# Shaping a nanobody against a replication protein

The starting design is a nanobody (VHH) that sits against helices and strands of a replication protein from Pseudomonadota. All structures and outcomes here are model predictions, not laboratory measurements.

Target: MRDYAKVSPRFWLGETGRELRKAGAEAQVVAFYLMTSPHANMLGLYYLPVLYLAHETGLGLEGASKGLKRAVEAGFCSYDHDAEMVWVHEMAAWQVGETLKPGDNRCAGVRNEYASLPENAFLSAFYDRYKTDFHLDVEAE

Starting design: QVQLQESGGGLVQPGGSLRLSCAASGTTVSLNAMGWYRQAPGKERELVASIEATGLKIYAESVEGRFTISRDNVKNTLYLQMNSLKPEDTAMYYCRDKVYRSWGQGTQVTVSS

Numbering runs sequentially along each chain rather than by an antibody scheme. The binder's CDR1 lies against the target helix bearing S124, A125, D128 and R129. CDR2 covers target V72, E73, S78, D80 and F122, while CDR3 spans target E15, T16, V72, W87, H89, D128 and R129. Framework residues also reach target E15, K22 and E73.

Each step mutates the binder and is compared with the reference, the best design so far.

## The loops around target D128

Q: Is K98T with Y100D predicted to bind better or worse than the reference?

A: Far worse. In CDR3, K98 hydrogen-bonds to the backbone of target V72, and Y100 to target D128. The variant cannot be placed reliably. Threonine may lack the reach, and aspartate may repel D128, but their effects are not separated.

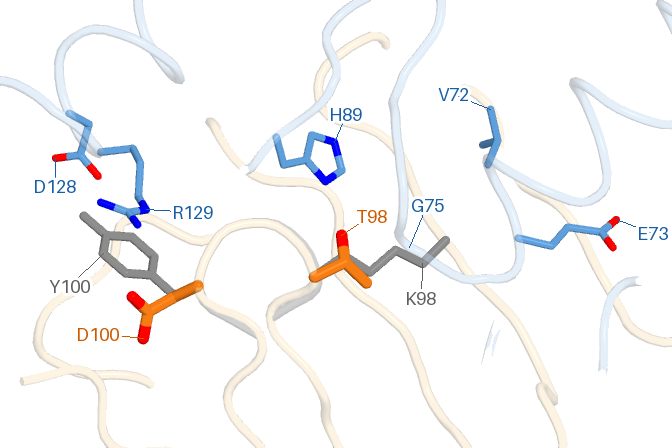
K98T and Y100D overlaid on the earlier pose near target V72 and D128, with old side chains gray, new ones orange and target residues blue. Throughout, dashed lines are the polar contacts of just the one model drawn; the discussion ignores those that don't recur across predictions.

Q: Up, down or flat: predicted binding after N32Y?

A: Sharply down. N32 in CDR1 only grazes target A125. With tyrosine there is no dependable pose, so contacts cannot explain the drop.

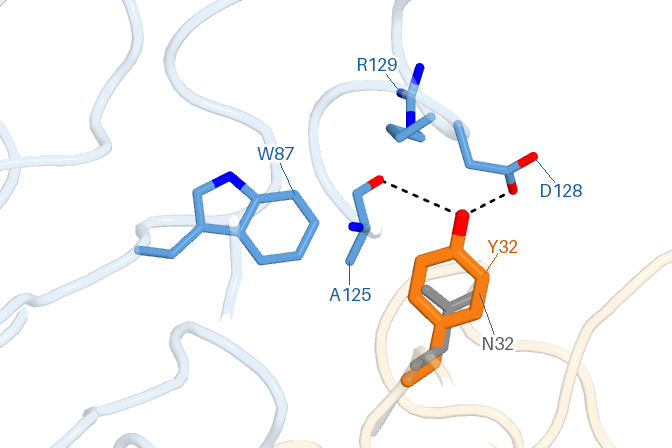
N32Y beside target W87, A125, D128 and R129.

Q: Predicted verdict on I58F with Y100R?

A: Beneficial. In CDR2, I58 touches only target E73, whereas phenylalanine also covers target K69 and V72. R100 keeps tyrosine's backbone hydrogen bond to target D128 and adds a salt bridge with it. Broader packing and opposite charges may both help, although some contacts elsewhere disappear. Both mutations enter the reference.

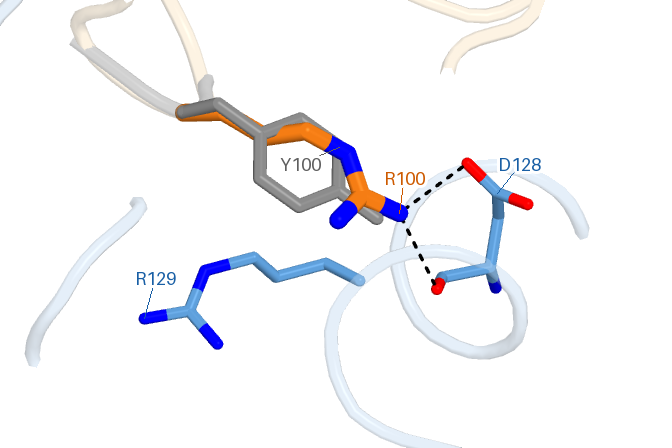
Y100R beside target D128 and R129.

Q: Should T28A with A53N bind better or worse, by prediction?

A: Much worse. CDR1 residue 28 loses its faint touch on target D128. In CDR2, N53 stays against target F122, as alanine does, and adds a hydrogen bond to the backbone of target A121. The contacts do not explain the loss.

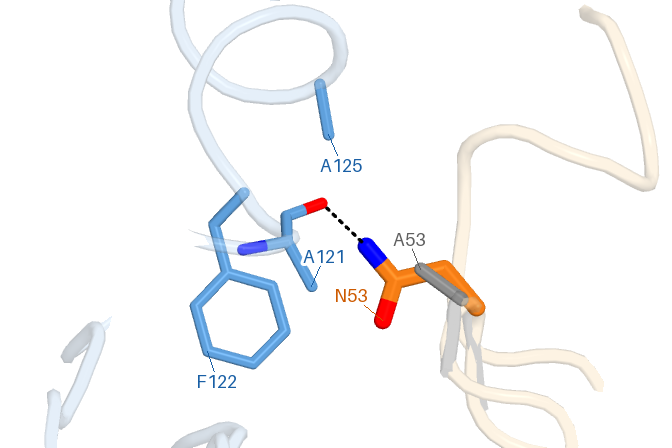
A53N beside target A121, F122 and A125.

Q: Which way does modelled binding move after L31D?

A: Far down. L31 in CDR1 rests against target S124 and A125, but aspartate keeps only S124. The binder also loses R100's salt bridge to target D128 and W103's hydrogen bond to target E15. A negative charge probably suits neither the small nonpolar A125 nor the nearby acidic D128.

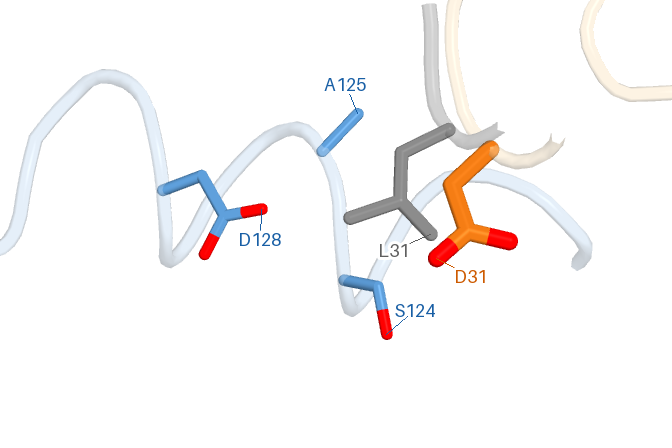
L31D beside target S124, A125 and D128.

Q: What is the computed verdict on L31I with N32Y?

A: Beneficial. Isoleucine keeps leucine's contacts and also reaches target D128. Where asparagine scarcely touches, Y32 lies against target A125, D128 and R129, hydrogen-bonding to D128 and the backbone of the other two. N32Y fares badly alone on the starting design, so its value apparently depends on I31, the newer F58 and R100, or both. The pair is carried forward.

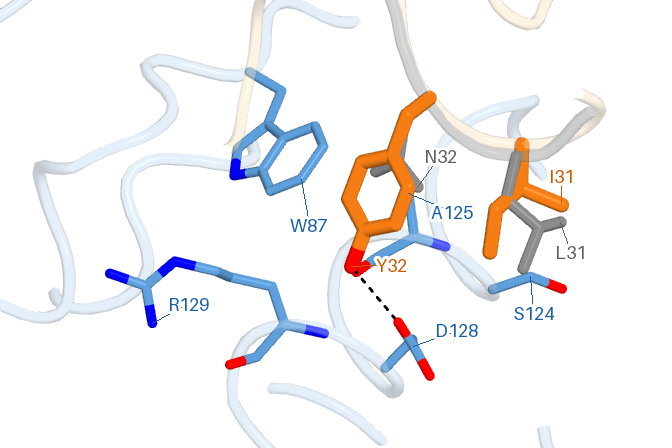
L31I and N32Y beside target W87, S124, A125, D128 and R129.

## Packing against the helices and strands

Q: Is F58Y with V99A expected to bind better or worse?

A: Far worse. F58 covers target K69, V72 and E73, while V99 in CDR3 nestles against target W87 and H89. The variant has no trustworthy placement. Alanine may leave a gap beside those rings, or tyrosine's hydroxyl may fit poorly.

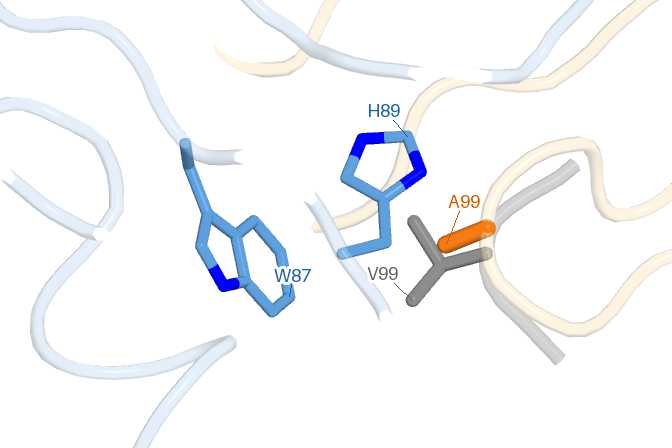
V99A beside target W87 and H89.

Q: Up, down or flat: computed binding after Y32W?

A: Steeply down. Tryptophan still hydrogen-bonds to target D128, but loses tyrosine's backbone bonds and its packing against D128 and R129. The neighbouring binder residue I31 lets go of target S124 and A125. The larger ring system probably crowds the loop out of position.

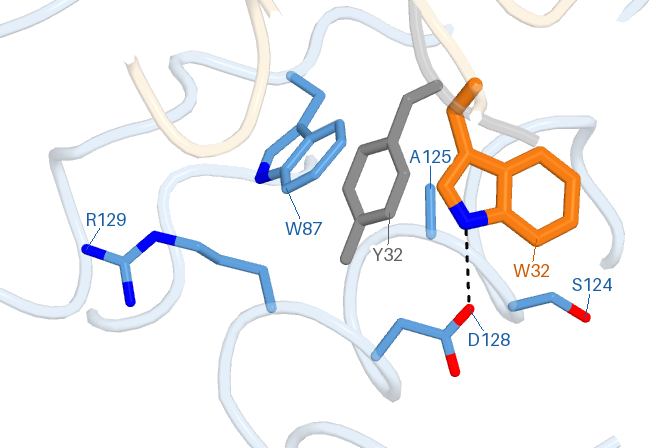
Y32W beside target W87, S124, A125, D128 and R129.

Q: Modelled verdict on I31Y with Y32F?

A: Detrimental. Y31 retains target S124 and A125 but loses isoleucine's contact with D128. F32 stays against target A125 and D128, without tyrosine's hydrogen bonds or its contact with R129. This step alone cannot say which mutation is costly.

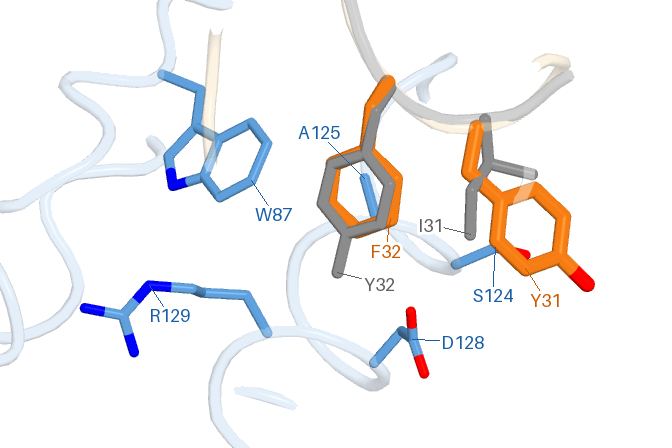
I31Y and Y32F beside target S124, A125, D128 and R129.

Q: Does the model expect I31W with T54I to bind better or worse?

A: Much worse. W31 touches target S124, A125 and D128, just as isoleucine does. In CDR2, I54 likewise keeps threonine's partners, target D80 and F122. Framework L47 loses target E73, while binder R101 gains a salt bridge to target E15. Added bulk may strain the fit, but the contacts give no clear explanation.

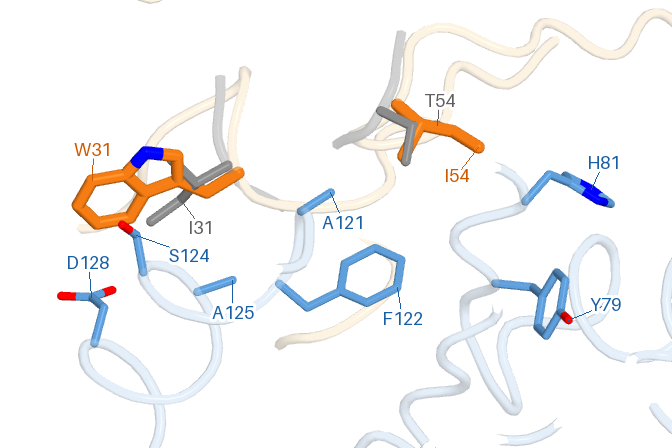
I31W and T54I near target F122, S124, A125 and D128.

Q: Where does predicted binding go after T54M?

A: Far down. T54 fits against target D80 and F122, while methionine leaves the pose uncertain. This spot may need a compact side chain rather than a long, flexible one.

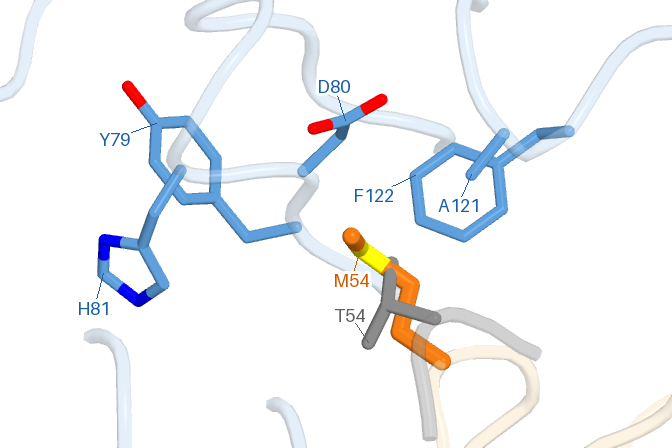
T54M beside target Y79, D80, H81, A121 and F122.

Q: Predicted verdict on A33P?

A: Beneficial. In CDR1, alanine brushes target S78, and proline brushes both S78 and H89. Binder V99 also gains contact with target R129. With so little direct contact, proline's rigid ring may help by steadying the loop beside Y32. It joins the reference.

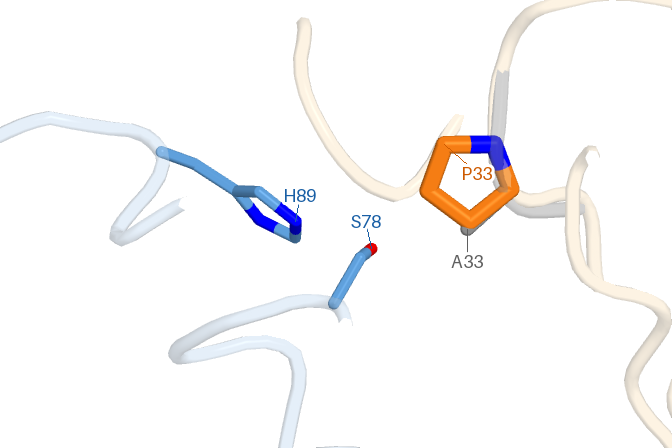
A33P beside target S78 and H89.

## Aromatic rings and polar contacts

Q: Is Y32F predicted to bind better or worse than the reference?

A: Neither; about the same. Phenylalanine loses tyrosine's hydrogen bonds yet still lies against target A125, D128 and R129. The ring's fit therefore seems to matter more than its hydroxyl. This casts suspicion on I31Y in the earlier pair, although that design lacks P33. The reference keeps Y32.

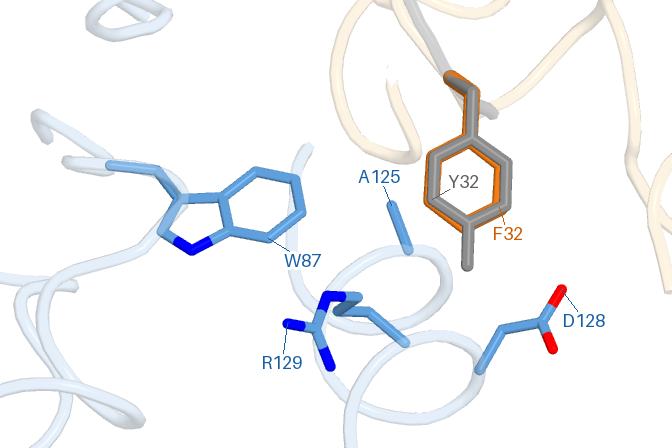
Y32F beside target W87, A125, D128 and R129.

Q: Up, down or flat: expected binding after K98N with R100D?

A: Sharply down. K98 hydrogen-bonds to the backbone of target V72 and E73, whereas asparagine meets target G75 and H89 instead. R100 forms a salt bridge with target D128, but aspartate makes no lasting contact. Charge repulsion and shorter reach are both plausible causes, and neither mutation is tested alone.

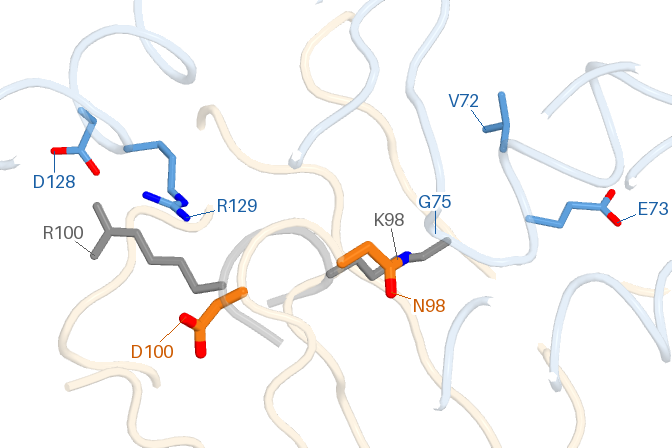
K98N and R100D near target V72, E73, G75, D128 and R129.

Q: Computed verdict on F58I?

A: Detrimental. Restoring isoleucine gives up target K69 and V72, leaving only E73, and binder K98 loses its hydrogen bond to the E73 backbone. This isolates a benefit of F58, probably because a flat ring covers more of the helix.

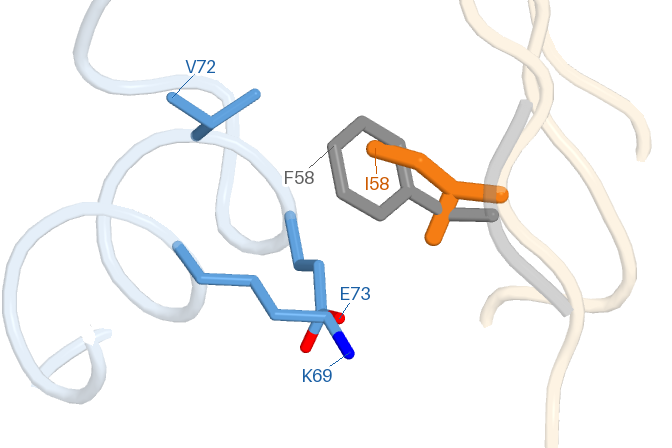
F58I beside target K69, V72 and E73.

Q: Is T54N with R101N modelled to bind better or worse?

A: Far worse. Residue 54 trades packing against target D80 and F122 for glancing contact with target Y79 and A121. In CDR3, residue 101 loses its hydrogen bond to target T16 and leans on target E15, whose salt bridge with binder R96 disappears. Either mutation could be responsible, and new backbone bonds elsewhere do not compensate.

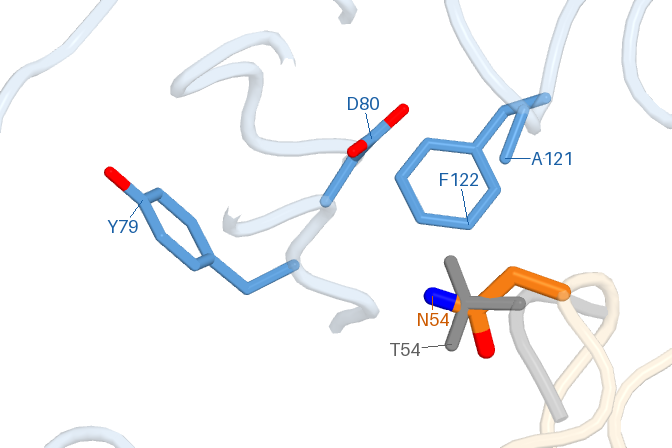
T54N beside target Y79, D80, A121 and F122.

## What this target wants

The best design carries L31I, N32Y, A33P, I58F and Y100R. It is predicted to bind far better than the starting design, with a confidently modelled interface.

Best design: QVQLQESGGGLVQPGGSLRLSCAASGTTVSIYPMGWYRQAPGKERELVASIEATGLKFYAESVEGRFTISRDNVKNTLYLQMNSLKPEDTAMYYCRDKVRRSWGQGTQVTVSS

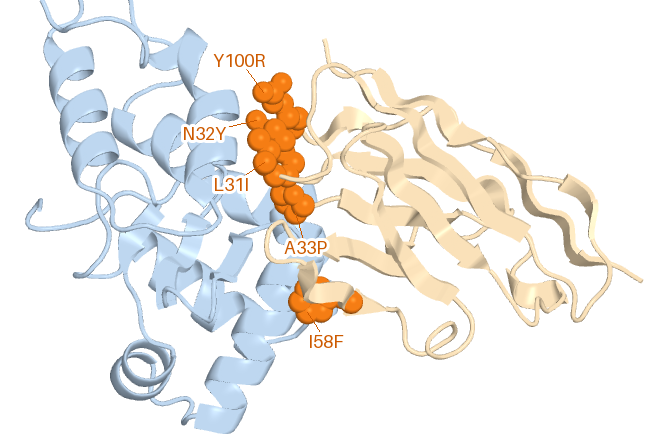
The final complex, with the target pale blue, the binder pale orange and side chains that differ from the start as orange spheres.

Along the target helix from S124 to R129, the predictions favor a medium-sized aliphatic residue at binder position 31, tyrosine or phenylalanine at 32 in the right surroundings, and proline at 33. Arginine at binder position 100 complements target D128, though its benefit is never isolated. Over target K69, V72 and E73, they favor phenylalanine at binder position 58.

They also favor keeping the binder's compact A53 and T54 against target F122, V99 against target W87 and H89, and K98 reaching the target backbone at V72 and E73. Binder R96 and R101 hold target E15 and T16. Of these positions, only 54 is varied alone.

The predictions argue against acidic residues near target D128, tryptophan at binder position 32, methionine at 54 and, less certainly, aromatic residues at 31. Overall, they favor close shape fit and complementary charge over simply adding hydrogen bonds.